Scientist: The target is a MarR family transcriptional regulator from Bradyrhizobium.

Target sequence: MPPVGYKTLLSDETVQAAKALRLALEPFVKENPTIPVSYIISFLAVAEKEGMPVSTYANEVGIVKAVMTRHLLDLGERDRRGNEGMKLVERKQDRQDLRIIRTFISEKGAALMSKVRHAWENGVRMASVNDVNCMGQQLSWRAEKLND

Starting binder: GEEDEKLSGEAFEDAGELRALAREFADMAEENGSYDPEHLVQAFLNEYEGEEYAEEYARIFERFAREELRKRLQ

The predicted pose of the binder on its target:
Amino acid sequence: MPPVGYKTLLSDETVQAAKALRLALEPFVKENPTIPVSYIISFLAVAEKEGMPVSTYANEVGIVKAVMTRHLLDLGERDRRGNEGMKLVERKQDRQDLRIIRTFISEKGAALMSKVRHAWENGVRMASVNDVNCMGQQLSWRAEKLND
Amino acid sequence: GEEDEKLSGEAFEDAGELRALAREFADMAEENGSYDPEHLVQAFLNEYEGEEYAEEYARIFERFAREELRKRLQ
């Protein structure tokens, strides 16, 4: 319910998307309360396509390879300063060409992504359930309204 | 210190990032029983081919890679 005397701009569907995304980001924040969004994006790029060289992820995200390297080091075993990293990814040499370094999701990273996935699915499921329950008798009226 | 050395360009913040990378490369090479710094330099050049100042970065990286590999041979 918006505050009395004010109109809000976001649809219910958009508000639910914001909630789903916030809940999906919570596992990253719990892991590192000050985690940069760019690190989350870089980690997700690895999760989308494990086992690729740094250039693949840099191109996908749209950043320079050196910056992606910084992210992958900090997300890995040791950060760019030699301290303990987040241990969410692992970098390994290609078994056939040792000049190629490939990045994979670690066991800890996979566990974190499972939490992210469940939180996202719960957010989406709650929106769908709310729409069905809320629109039980009103589905025909809402559909007619949306077609305007 | 040496890790605070300024670098040309803005690809890496400082030489410390190159040392961190050299340490990681040395770890991976050691897992394969390799202690040849030239292989690490070749892997570095392969990954950063085409980057501005890549040769400067490779020289600094090589210095750190040789140090890291020496530590592992002791």

Colleague: All structures and mutation effects here are computed predictions, not measurements.

Scientist: What does A11I/R23D/A29V do to the binder?

Colleague: It ranks far worse than the start, our first reference. Originally, A11 and A29 only graze the target, while R23 on the first helix lies against target R78. The mutant has no reliable placement, so the loss can't be traced to one mutation.

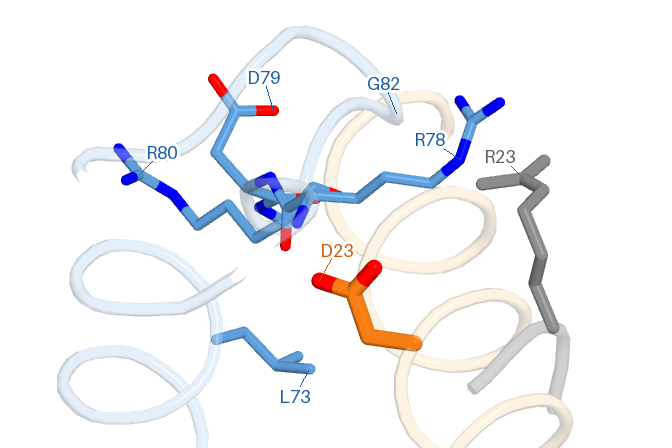
R23D overlaid on the starting pose near target R78 and R80, with the old side chain gray, the new one orange and target residues blue. These views use one predicted model apiece and draw its polar contacts as dashes; a bond that most other predictions lack is treated as absent in the text.

Scientist: And A11L/F12L/F25I?

Colleague: Predicted affinity is lower. In the reference, loop residue F12 rests on target A66, and F25 in the first helix meets target I101. Smaller side chains may cover those nonpolar spots less well, but the new pose is too uncertain to tell.

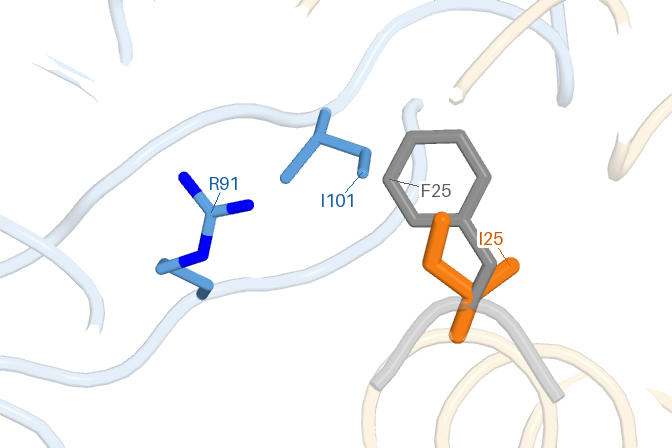
F25I beside target R91 and I101.

Scientist: How about F12M/D14F/R23I?

Colleague: The predicted effect is negative. I23 still touches target R78, but M12 leaves target A66, and F14 trades a salt bridge with target R81 for contact with target R70. Binder E13 also loses its bridges to target R80 and R81. Weaker charge pairing along this arginine-rich stretch may contribute.

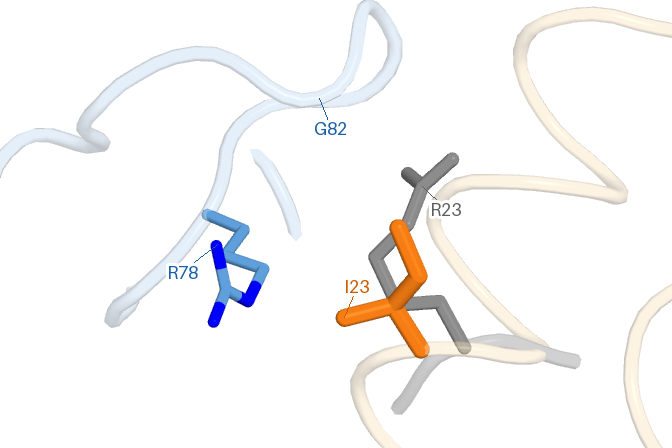
R23I with target R78 and G82.

Scientist: What happens with A11D/D14S/M28L?

Colleague: It ranks much lower. Serine removes the charge that pairs D14 with target R81, and leucine shortens the reach of M28, which lies against target K92, Q93 and I101. With no dependable pose, these are only possible causes.

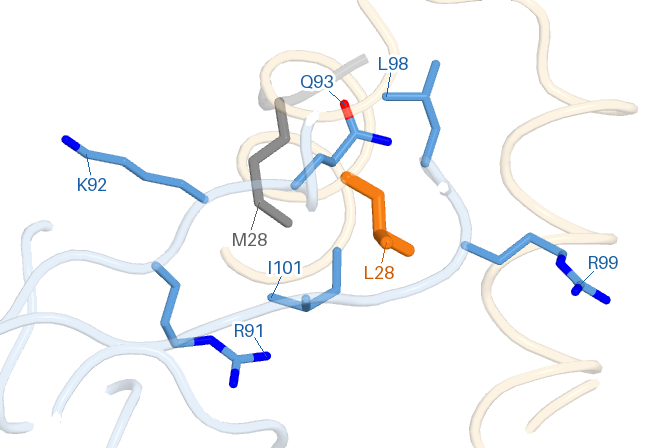
M28L overlaid on the starting pose near target K92, Q93 and I101.

Scientist: And E10D/E24Y/Q42G?

Colleague: This ranks better and becomes the reference. On the first helix, E24 touches target L73 and forms a salt bridge with target R91. Y24 instead lies against target L73 and R78, where a ring could suit both the leucine and the arginine's flat end. Binder E17 gains a bridge to target R81, while F12 leaves target A66. Position 10 stays clear of the target, and G42 keeps little of glutamine's contact with target R99. Tyrosine is a plausible contributor, but it isn't isolated.

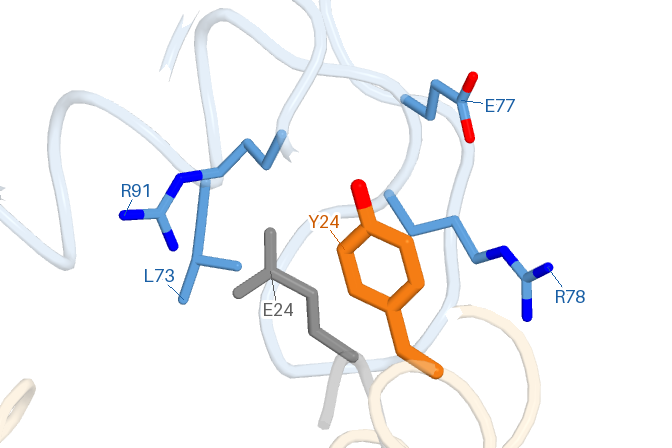
E24Y among target L73, R78 and R91.

Scientist: What about E47V alone?

Colleague: Predicted affinity is far lower. In the reference, E47 on the second helix nestles against target V54, T69 and I101, hydrogen-bonds to T69 and now forms a salt bridge with target R91. Valine retains only a nonpolar contact with T69, presumably lacking both the reach and the acidic tip.

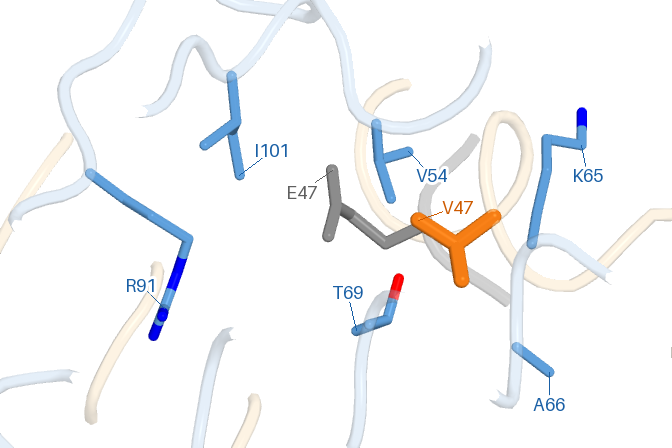
E47V near target V54, T69, R91 and I101.

Scientist: And a long, charged side chain, E47R?

Colleague: That also ranks far worse, with no trustworthy pose. Arginine would put a positive charge where glutamate pairs with target R91, so length alone seems insufficient.

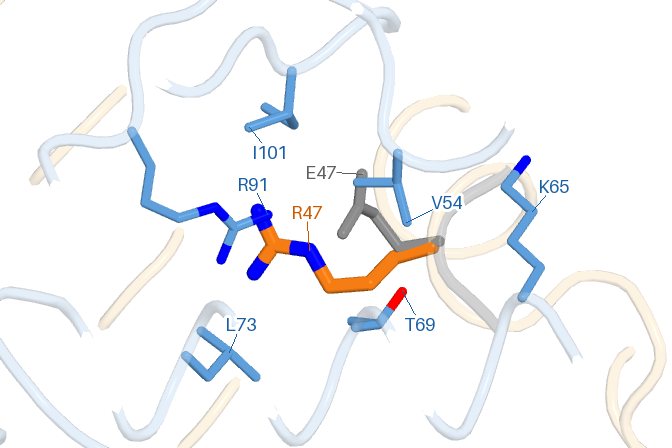
E47R near target T69, R91 and I101.

Scientist: What of E47Y?

Colleague: The predicted effect is strongly negative, and the binder's placement is uncertain. Tyrosine can hydrogen-bond, but it is bulky and neutral, so it probably cannot replace glutamate between target T69 and R91.

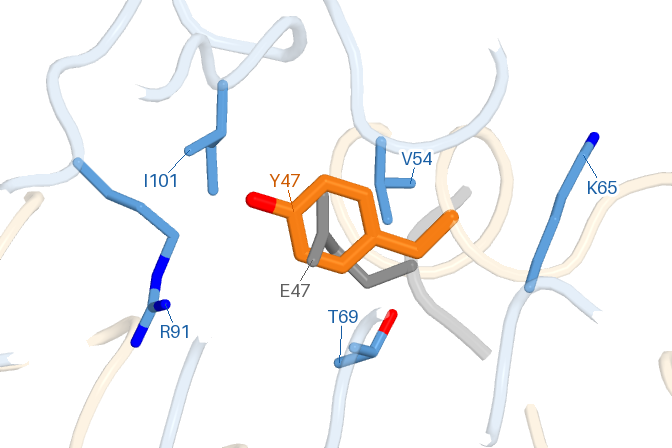
E47Y near target V54, T69 and R91.

Scientist: How does H39L/L73Q fare?

Colleague: It ranks higher, and both mutations join the reference. Position 39 on the second helix touches target L98 and R99 before and after. Leucine may better match L98 and the hydrocarbon stem of R99. The binder's own position 73, on its third helix, makes no lasting target contact either way. Some contacts disappear, including those of binder M28 and A43 with target I101, so the reason for the gain is uncertain.

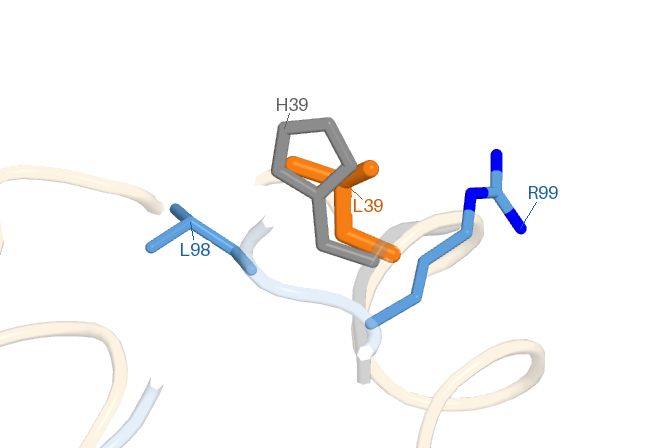
H39L beside target L98 and R99.

Scientist: And E51D?

Colleague: Predicted affinity is higher, so this becomes the reference. In the loop after the second helix, E51 lies against target A66, whereas the shorter aspartate only brushes it while keeping the charge. The contacts don't explain the gain.

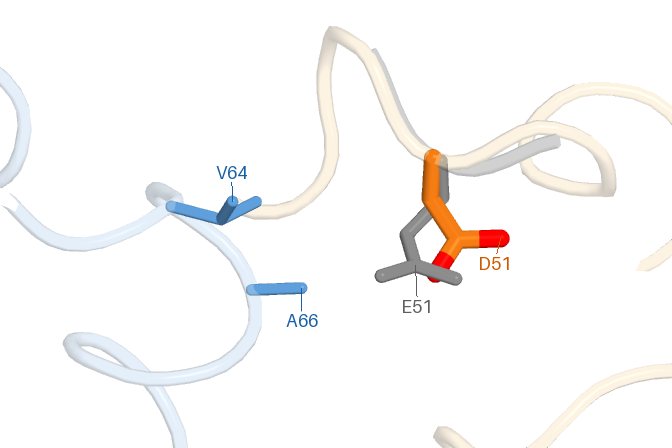
E51D near target V64 and A66.

Scientist: What does N32M/E47W/Y48T do?

Colleague: It ranks much worse and has no convincing pose. Besides E47, it replaces N32, which hydrogen-bonds to target Q93 and touches target L98, and Y48, which covers target A66 and T69. Any of these losses could matter.

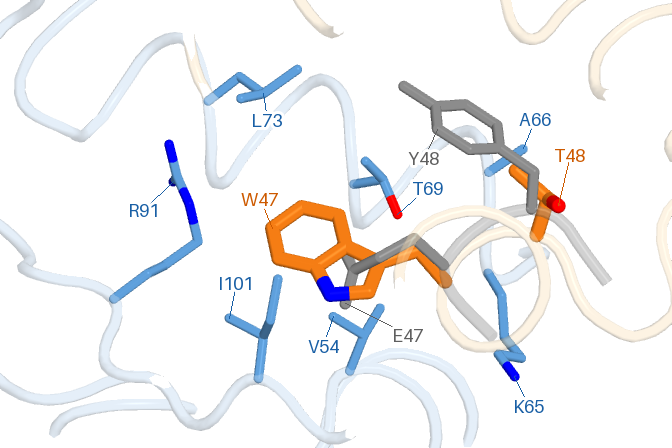
E47W/Y48T near target A66, T69, R91 and I101.

Scientist: And E17D?

Colleague: The ranking is essentially unchanged, and the reference keeps E17. From the first helix, that glutamate forms salt bridges with target R80 and R81. Aspartate merely touches R81. Those bridges therefore look dispensable, at least while a negative charge stays nearby.

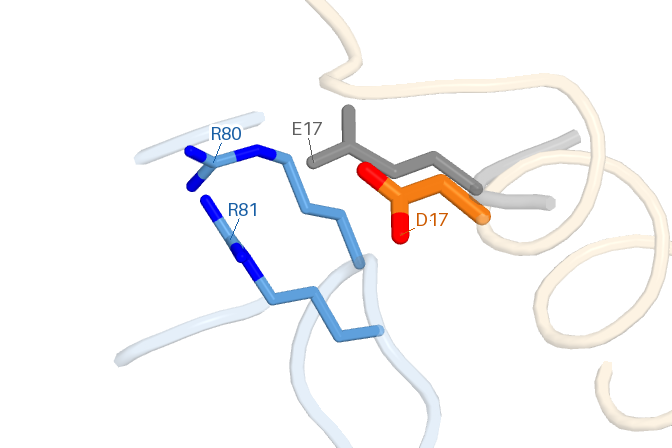
E17D beside target R80 and R81.

Scientist: What about Y24L/N32G?

Colleague: Predicted affinity is much lower. Leucine hardly reaches target L73 and R78, which the tyrosine covers, and glycine gives up asparagine's contacts with target Q93 and L98. Glycine may also loosen the first helix. Either mutation could account for the drop.

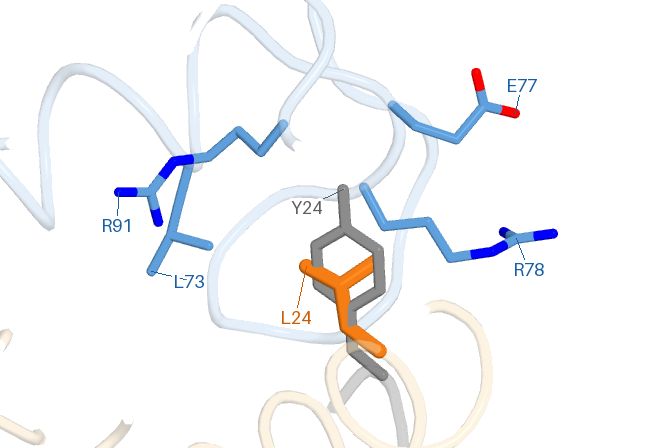
Y24L near target L73 and R78.

Scientist: And E17M/A29K/D51L?

Colleague: The predicted effect is sharply negative, with no reliable pose to inspect. The design removes negative charge and adds a lysine, which may suit this basic surface poorly. In the reference, the backbone of A29 also hydrogen-bonds to target Q93, and a longer side chain might disturb that approach.

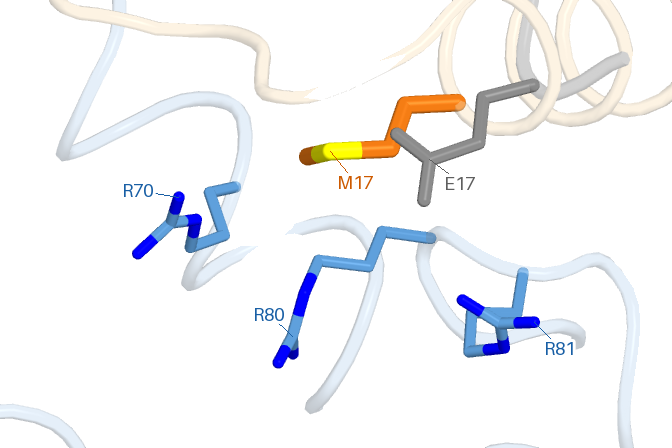
E17M near target R70, R80 and R81.

Scientist: What does E47W do by itself?

Colleague: It ranks far lower, again without a settled placement. The large, neutral ring cannot reproduce glutamate's pairing with target R91 and may crowd the site. This mutation alone could explain the earlier N32M/E47W/Y48T result, which therefore says little about positions 32 and 48.

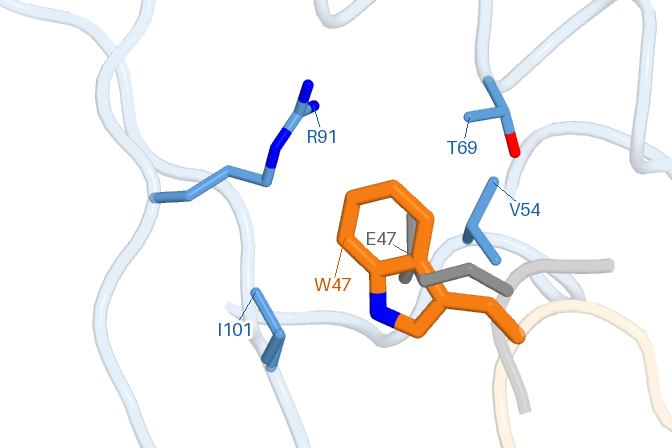
E47W among target V54, T69, R91 and I101.

Scientist: And restoring the original residues with Y24E/L39H?

Colleague: That ranks far worse. E24 regains its bridge to target R91 but leaves target R78, and H39 no longer holds against target L98 and R99. Starting contacts return, such as binder F12 on target A66, while binder A29 loses its hydrogen bond to target Q93. This supports Y24 and L39 as a pair without separating their effects.

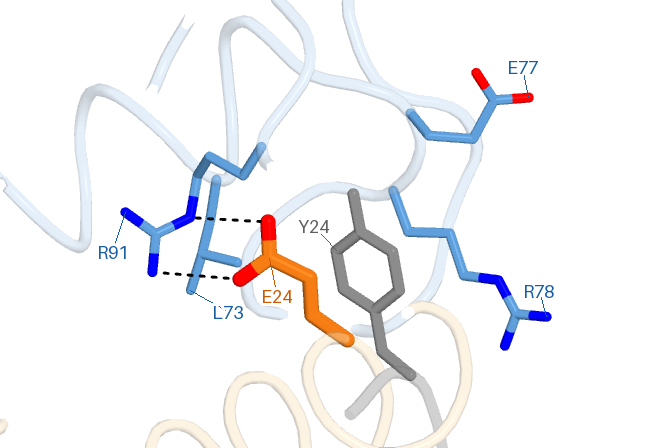
Y24E near target L73, R78 and R91.

Scientist: How about L21V?

Colleague: Predicted affinity is lower. L21 sits a helical turn from Y24 and also lies against target L73. Valine only skims target L73 and R80, suggesting that this hydrophobic contact needs leucine's extra length.

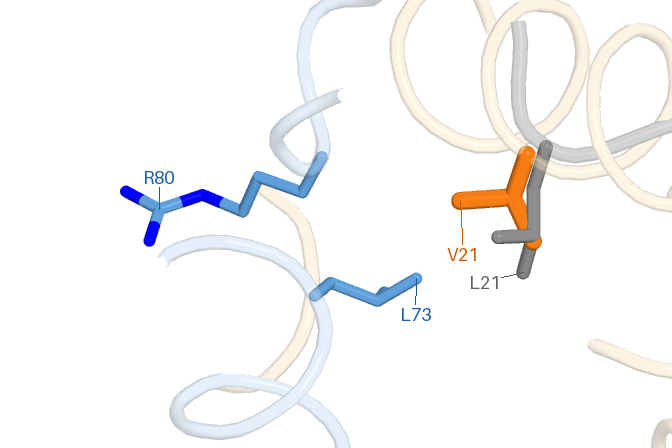
L21V beside target L73 and R80.

Scientist: And Y48R?

Colleague: It ranks lower. The ring at the end of the second helix covers target A66 and T69, while arginine finds no stable contact. Binder N46 and E47 also lose hydrogen bonds to target K65 and T69, respectively, so the tyrosine may help position its neighbours.

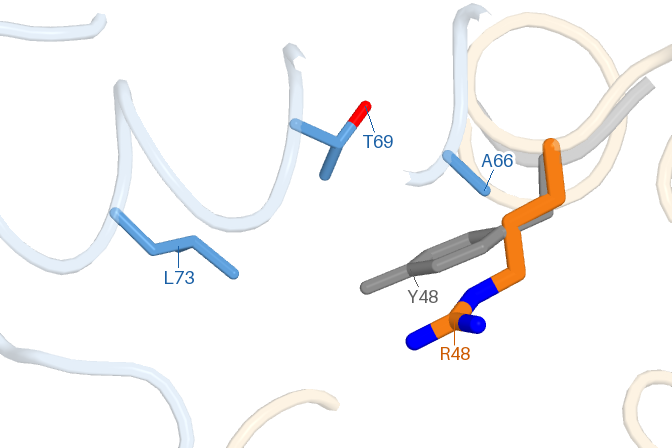
Y48R near target A66, T69 and L73.

Scientist: Which design is best overall?

Colleague: The one carrying E10D/E24Y/H39L/Q42G/E51D/L73Q. It ranks far better than the start, and its interface is predicted with confidence.

Final binder: GEEDEKLSGDAFEDAGELRALARYFADMAEENGSYDPELLVGAFLNEYEGDEYAEEYARIFERFAREELRKRQQ

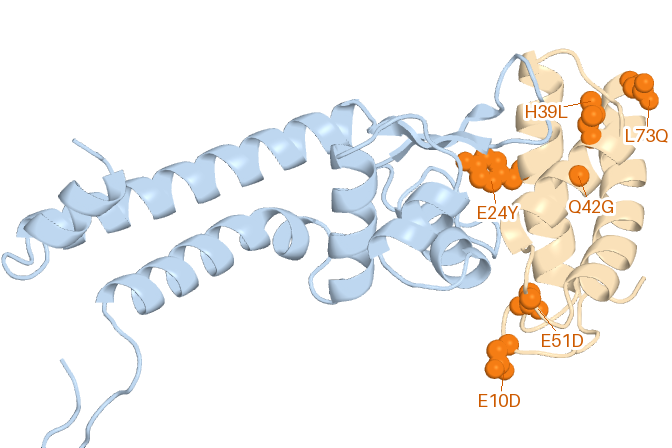
The final complex, with the target pale blue, the binder pale orange and side chains that differ from the start as orange spheres.

Scientist: So what does this target want from a binder?

Colleague: Most clearly, the predictions favor glutamate at binder position 47, reaching past target V54 and I101 to pair with T69 and R91. Valine, arginine, tyrosine and tryptophan all rank far worse there. They also favor tyrosine at 48 over target A66 and T69, and leucine at 21 against target L73.

Combined mutations support tyrosine at 24 against target L73 and R78, leucine at 39 against target L98 and R99, and, more tentatively, asparagine at 32 beside target Q93. Acidic side chains appear to suit the target's arginines, with either glutamate or aspartate tolerated at binder position 17. Aspartate is preferred to glutamate at 51, for unclear reasons.

The predictions argue against shortening the hydrophobic contacts, putting positive charge at 47 or 48, and assuming that every salt bridge matters equally.